Student: The target is the tail terminator from Terapinvirus: MTEAVVDIEFPMELSNELLDSILVTAFDGDVGGSNYWLAGAEVSIDRKDTGGPYSYTRWVAVDIKYTDSGSEEPEDEDDELHEFRLDAEAIARGLRTVIKRKREDGKPSDRAKHVLEALVTNDGGMIDADDADLIVQYAVFGKAVFG

The starting minibinder is: SIGERLNKILEKVNNSDGDSKQIIKLKEVLFMMLYKLGIKTKKAKKNEDSEDQKEILEVLFEWLTDKIKEKVKDKDLAEELIEVIKEEMEEILQ

Predicted starting complex, target first:
Amino acid sequence: MTEAVVDIEFPMELSNELLDSILVTAFDGDVGGSNYWLAGAEVSIDRKDTGGPYSYTRWVAVDIKYTDSGSEEPEDEDDELHEFRLDAEAIARGLRTVIKRKREDGKPSDRAKHVLEALVTNDGGMIDADDADLIVQYAVFGKAVFG
Amino acid sequence: SIGERLNKILEKVNNSDGDSKQIIKLKEVLFMMLYKLGIKTKKAKKNEDSEDQKEILEVLFEWLTDKIKEKVKDKDLAEELIEVIKEEMEEILQ
């Protein structure tokens, strides 16, 4: 029986740190990458105050509202308002969907490899506003709808 | 077995004459891949999770190949590592 002895600090699972980085990049402030198609966003925060350097505040989910048209308010009676909760499971699904994107020749896209690298190295700094928006749209719609 | 083939890749990387930060990072990623593949293969070898793992592994191997070509200055070593990865990838995907 052969056993791989492993101290894995880089699982392919979505870390709380990367989740926070993606949600912040997508929704924080005027420059959030997804804000242009939202009607609203409400952030859920996990906060632990240890009174010292181990305290943290991190985003754990965002409840978004969006219209069919991508406007801030319904443009008419047929422009419905939808709600969606972007939590860890939703963002993980969006990440996997982006990573599986293929070029026409069947090979992984450059964005798929870029997002994979961010995931396996746990480096949220690699995820820019456009990346975060794509991850969010894939989590919500299974494809890019806006932009 | 899949585990044995991936260990061959790790042994080749460990035996490489590379001590750059990028070689160390490649070793860490390969080690993570071995661990995660072994765990996921045991849990999902009878369902769709196994196919999803294969698709993600293809992206990972393409990324590894790109990084080896980019960061490994010894072209003969780079070709050897890429060939080992290709052989083990083909065995995993059968």

Every structure and binding outcome here is a prediction from a modelled interface, not a measurement.

In the first round, is Phe31Pro + Tyr35Ala + Val59Arg + Asp66Gln predicted to impair binding?

Tutor: Yes, and the binder no longer docks convincingly. Its Val59, on helix 3, sat among the target's Ile99, Pro108, Ala112, Lys113 and Leu116, a largely hydrophobic patch that probably suits a long, charged arginine poorly. Gln66 lacks the charge that paired Asp66 with the target's Lys113. Binder positions 31 and 35 had no steady contact, but proline could distort helix 2. The blame can't be divided, and the starting design remains the baseline.

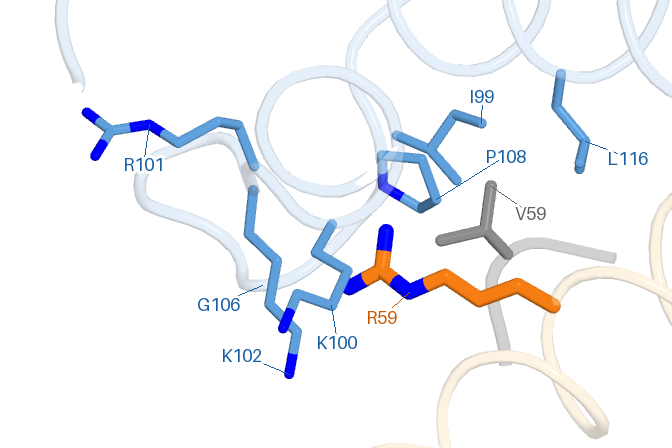
Val59Arg near the target's Ile99, Pro108 and Leu116, with the old side chain gray, the new one orange and target residues blue. In every panel, a dashed line is a polar contact in that particular model; the text goes by what most predictions agree on, which may be fewer bonds.

Student: Is Tyr35His + Leu60Trp + Glu62Tyr + Asp66Arg harmful or helpful to the modelled complex?

Tutor: Harmful, with no reliable placement. The binder's Glu62 and Asp66 both formed salt bridges with the target's Lys113. These changes remove both acids and put a positive charge at 66, which may repel that lysine. Tryptophan may also be too bulky where the binder's Leu60 rested against the target's Leu116.

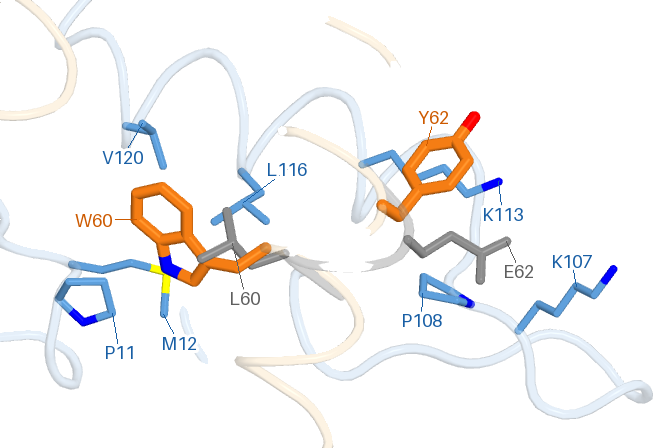
Leu60Trp and Glu62Tyr with the target's Pro108, Lys113, Leu116 and Val120.

Student: Should Tyr35Phe + Lys40Arg + Glu58Pro + Glu62Gln make the binder stick better?

Tutor: No, predicted binding is worse, and the docking is again uncertain. The first two changes are conservative and affect residues without steady contacts. The others remove the acids that paired with the target's Lys102 and Lys113. Proline also lacks the backbone hydrogen a helix needs, so it may bend helix 3 where it meets the target.

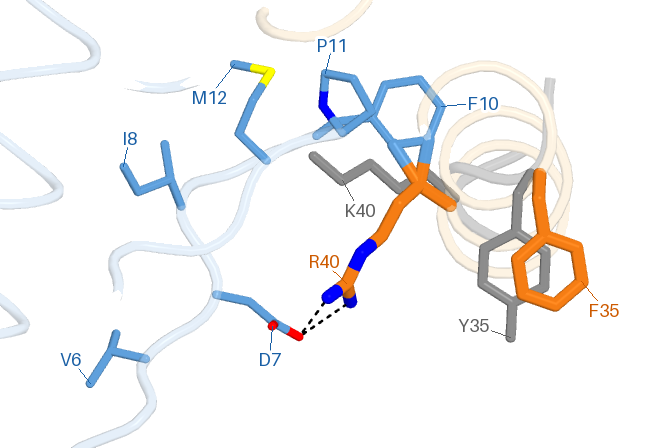
Lys40Arg and Tyr35Phe near the target's Phe10, Pro11 and Met12.

Student: Does Phe31Gly + Glu55Trp + Ile56Val + Asp66Ile give better predicted affinity than the baseline?

Tutor: No, poorer, and no trustworthy complex emerges. The binder's Glu55 lay against the target's Lys100, and its Ile56 against Arg96 and Lys100. Tryptophan removes a negative charge from this basic patch, while valine offers less surface. Ile66 cannot pair with the target's Lys113, and Gly31 may loosen helix 2. Any of these could contribute.

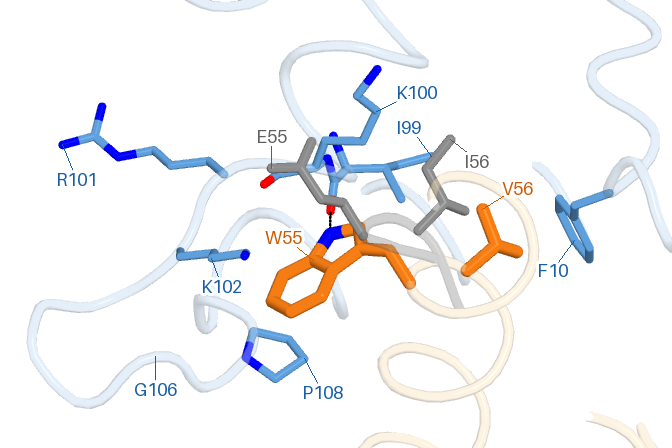
Glu55Trp and Ile56Val near the target's Ile99, Lys100 and Lys102.

Student: Does Lys25Glu + Lys67Tyr impair binding in the model?

Tutor: No, predicted binding is left intact. The binder's Lys67 formed a salt bridge with the target's Glu117, and tyrosine leans on that residue instead. Glu25 has no steady contact. The binder shifts, losing its Glu58 bridge to the target's Lys102, while its Ser1 and Gly3 hydrogen-bond to the backbone of the target's Val120 and its Lys40 meets Phe10. Gains and losses seem to cancel, and the baseline stays.

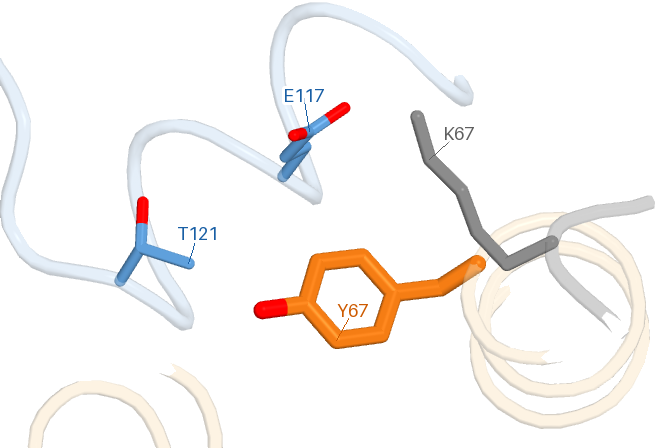
Lys67Tyr with the target's Glu117 and Thr121.

Student: Is Lys36Arg + Lys67Tyr expected to be harmful or helpful?

Tutor: Neither; it is roughly neutral in the prediction, so it isn't kept. The binder's Lys36 grazed the target's Pro11 and Glu13, whereas arginine finds no steady partner. The binder shifts, and Tyr67 only brushes the target's Glu117. Both rounds with Tyr67 suggest that this salt bridge is dispensable.

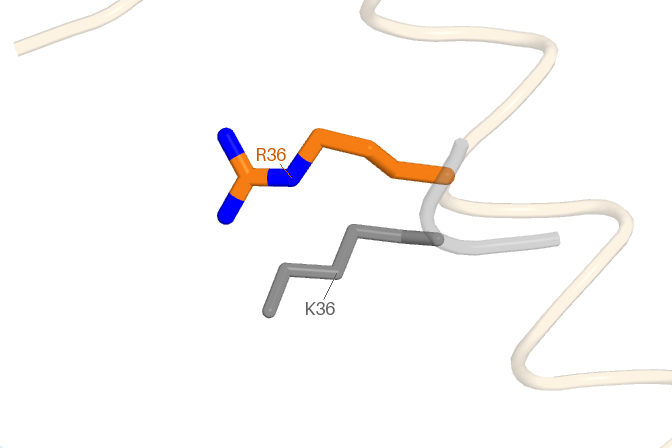
Lys36Arg, with the old binder laid onto the new pose and no target residue close enough to draw.

Student: Would Tyr35Lys + Asp49Glu make the binder stick better?

Tutor: Yes, predicted binding improves greatly, and this becomes the baseline. The changed residues themselves touch little: Lys35 skims the target's Pro11 and Glu13, where tyrosine had no steady contact, and loop residue 49 has no partner before or after. But the binder repositions, and helix 2 engages. Its Lys36 makes a backbone-to-backbone hydrogen bond with the target's Glu13 and rests on Val120, while its Leu37 backbone bonds to the target's Arg96. A lysine near acidic Glu13 plausibly encourages this arrangement, though the two changes aren't separated.

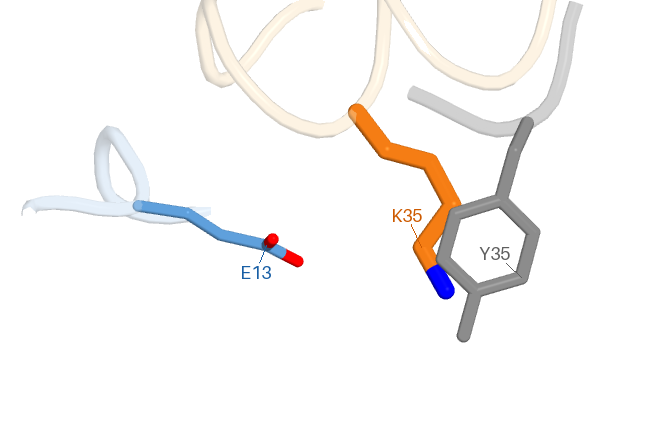
Tyr35Lys beside the target's Glu13, with the old binder laid onto the new pose.

Student: Does Val59Asp + Glu62Gln give better computed affinity than that new baseline?

Tutor: No, far poorer, and the binder has no dependable position. Aspartate puts a charge into the hydrophobic patch around the target's Ile99, Ala112 and Leu116, where shedding its water is probably costly. Gln62 also gives up the charge pairing with the target's Lys113, so Asp59 may not be solely responsible.

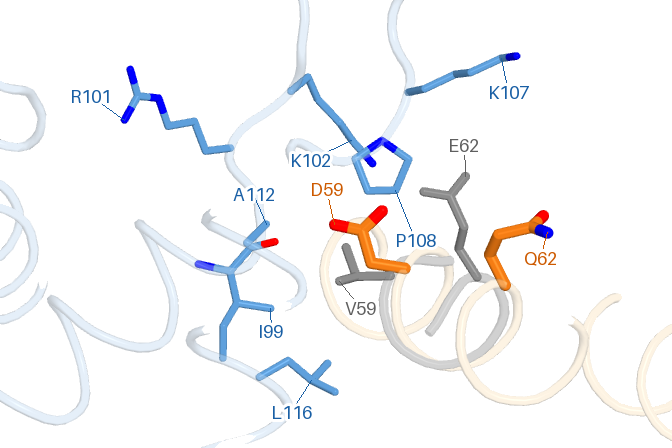
Val59Asp and Glu62Gln laid onto the earlier pose, near the target's Ile99, Pro108, Ala112 and Leu116.

Student: Is Ile39Val + Glu58Ala predicted to impair binding?

Tutor: Yes, severely. The binder's Glu58 bridged to the target's Lys102 and lay against Pro108; alanine keeps only a faint contact with the proline. Loop residue 39 has no steady contact in either form. The binder moves, losing its Lys36 bond to the target's Glu13 and its Leu37 contacts with Arg96 and Leu116. The Glu58 bridge also vanished in a neutral round, so the disturbance of helix 2 may matter more.

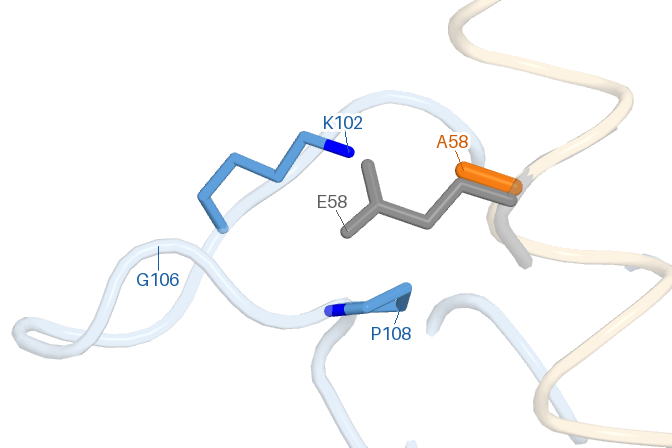
Glu58Ala with the target's Lys102, Gly106 and Pro108.

Student: Is Gly38Arg + Glu62Gln harmful or helpful to the predicted complex?

Tutor: Very harmful, leaving no credible docking. The binder's Gly38 sits in the loop after helix 2, just touching the target's Phe10, Pro11, Met12 and Arg96. Arginine may not fit there, and it brings like charge toward Arg96. However, every variant with Gln62 has also failed to dock, so either change could be the cause.

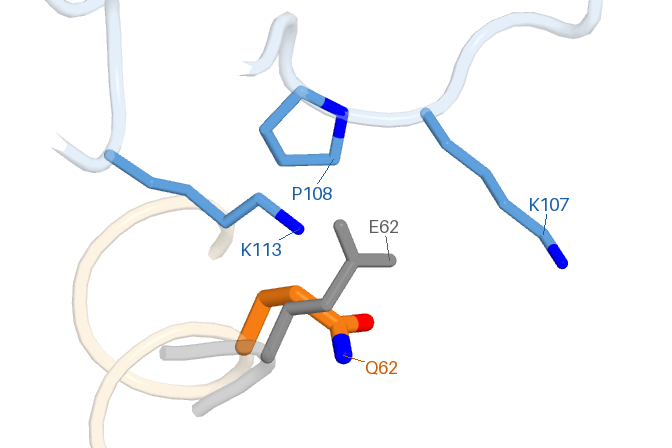
Glu62Gln with the target's Lys107, Pro108 and Lys113.

Student: Should Lys12Gln + Glu62Ser + Trp63Tyr + Glu91Lys make the binder stick better?

Tutor: Yes, it improves predicted binding, and all four enter the baseline. Ser62 still meets the target's Pro108 and trades the Lys113 salt bridge for a hydrogen bond, so an acid isn't essential there. Tyr63 covers the target's Lys113, Leu116 and Glu117, but lacks tryptophan's Val120 contact and hydrogen bond to Glu117. The binder's Leu37 also loses its bond to the target's Arg96, and positions 12 and 91 have no steady contact. The smaller side chains may seat better, but the contacts alone don't explain the gain.

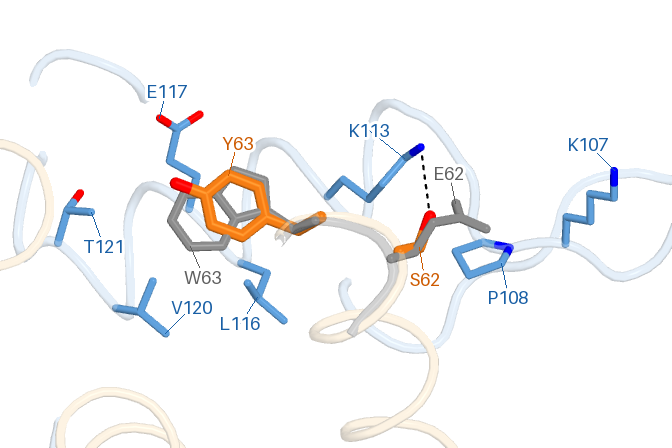
Trp63Tyr and Glu62Ser with the target's Pro108, Lys113, Leu116 and Glu117.

Student: Does Ile24Glu + Glu87Val give better predicted affinity than the baseline?

Tutor: No, about equal, and neither is carried forward. These binder positions, on helices 2 and 4, make no steady contact with the target before or after, which probably explains why swapping hydrophobic and charged side chains matters so little.

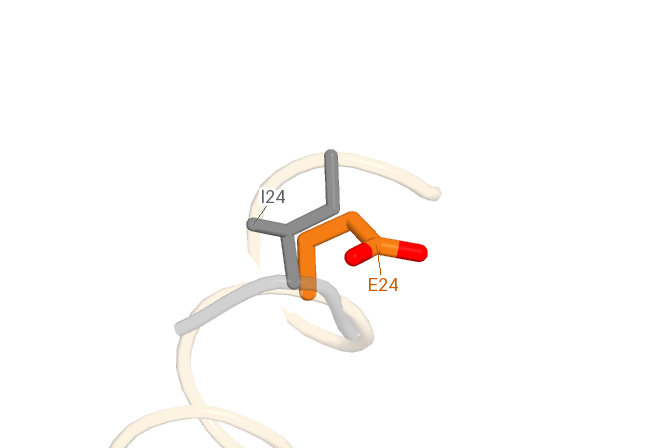
Ile24Glu, with no target residue close enough to draw.

Student: Does Lys35Tyr + Ser62Glu + Tyr63Trp + Ile92Val impair modelled binding?

Tutor: Yes, predicted binding falls sharply. Glu62 and Trp63 recover their earlier contacts, and Val92 has none. But Tyr35 loses lysine's contact with the target's Glu13, and the binder shifts. Its Lys36 leaves the target's Glu13 and Val120, and its Met33 leaves Val120 too. New contacts with the target's Glu9, Phe10 and Thr121 don't compensate. Glu49 is still present, and Glu62 and Trp63 belonged to the previous baseline, so I infer that Lys35 helps hold helix 2 in place.

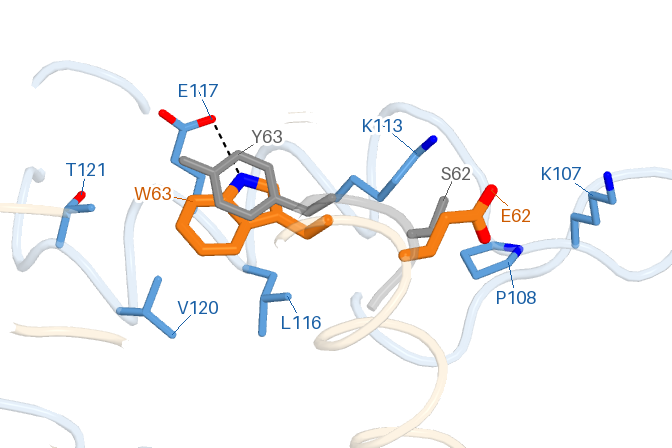
Tyr63Trp and Ser62Glu with the target's Lys113, Leu116, Glu117 and Val120.

Student: Is Gly3Lys + Leu37Ala + Gln53Trp + Val59Ala expected to be harmful or helpful?

Tutor: Strongly harmful in the prediction. Ala37 gives up leucine's hold on the target's Leu116 and Val120 and merely grazes Phe10, while Ala59 keeps only Pro108 from valine's patch. Trp53 gains the target's Phe10, and Lys3 loses glycine's light touch on Thr121. The binder shifts, losing its Glu13 contacts and the one between its Ile56 and the target's Lys100. Shrinking two hydrophobic anchors is the likeliest explanation.

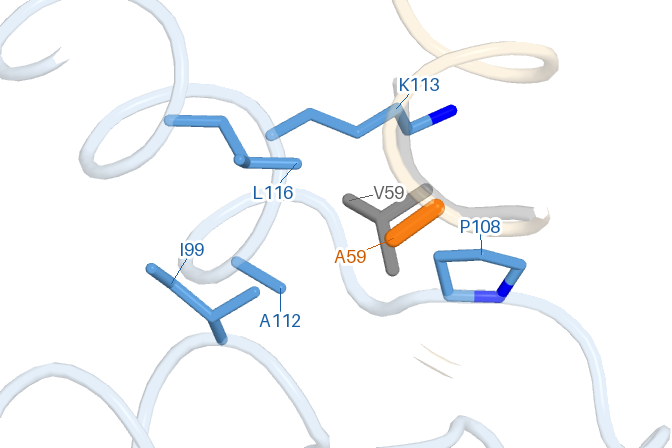
Val59Ala with the target's Ile99, Pro108, Ala112, Lys113 and Leu116.

Student: Would Ser50Asp + Glu70Ser make the binder stick better?

Tutor: No, predicted binding stays roughly where it was, and so does the baseline. Neither the binder's loop position 50 nor position 70 on helix 3 has a steady partner, so the relocated negative charge apparently has little to act on.

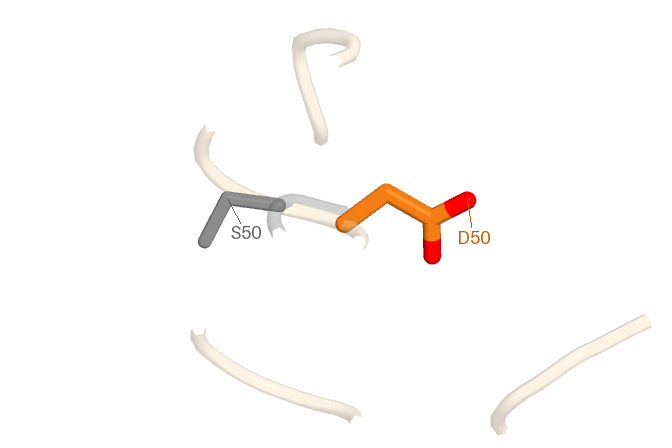
Ser50Asp, with no target residue close enough to draw.

Student: Does Met33Leu + Asp52Ile give better computed affinity than the baseline?

Tutor: No, much poorer. The binder's Asp52 formed salt bridges with the target's Arg96 and Lys100, whereas isoleucine only brushes Lys100. Leu33 keeps methionine's contact with the target's Val120, making the lost charge the stronger suspect. The binder gains contacts around the target's Leu119, Val120 and Thr121, but its Lys35, Leu37 and Val59 lose Glu13, Val120 and Lys113, respectively.

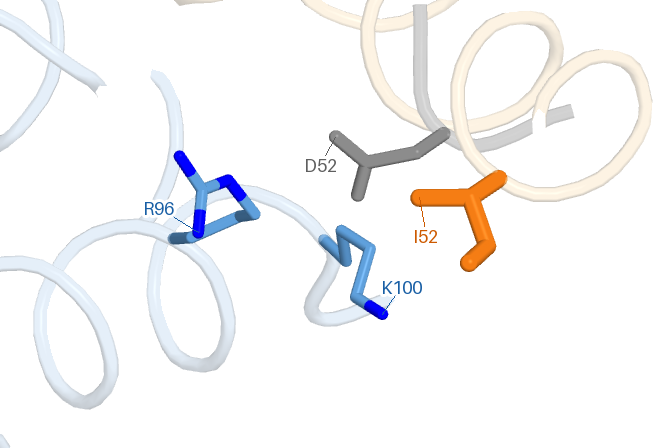
Asp52Ile with the target's Arg96 and Lys100.

Student: Which design comes out best overall?

Tutor: The one carrying Lys12Gln + Tyr35Lys + Asp49Glu + Glu62Ser + Trp63Tyr + Glu91Lys. It has a confidently modelled interface and far better predicted binding than the start: SIGERLNKILEQVNNSDGDSKQIIKLKEVLFMMLKKLGIKTKKAKKNEESEDQKEILEVLFSYLTDKIKEKVKDKDLAEELIEVIKEEMEKILQ

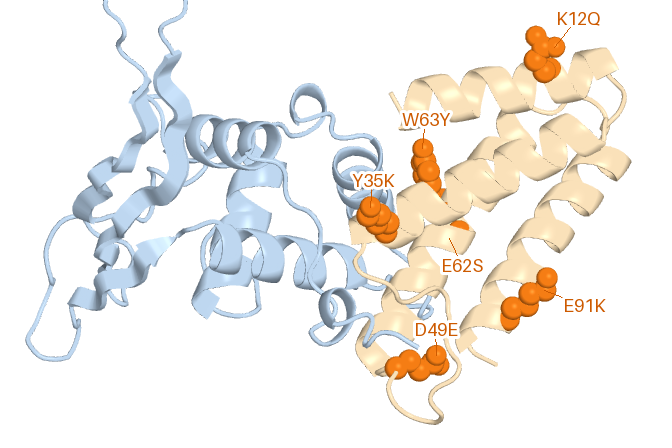
The whole final complex, with the target pale blue, the binder pale orange and side chains that differ from the start as orange spheres.

Student: What does this target want from a binder?

Tutor: The predictions favor a hydrophobic center flanked by complementary charges, although no change appears alone. On binder helix 3, Val59 fills the patch around the target's Ile99, Ala112 and Leu116, supported by Leu60 and Tyr63, with Ile56 against Arg96 and Lys100. Acids at binder positions 52, 55, 58 and 66 meet the target's Arg96, Lys100, Lys102 and Lys113. Small, polar Ser62 also suits Lys113, while the binder's Lys67 bridge to Glu117 appears optional.

They also favor keeping helix 2 engaged, with Lys35 and the Lys36 backbone at the target's Glu13, Met33 on Val120, and Leu37 on Leu116 and Val120. They argue against charge at 59, alanine at 37 or 59, bulk at 38, glutamine at 62, proline within these helices, and stripping away the acids that face the target's basic residues.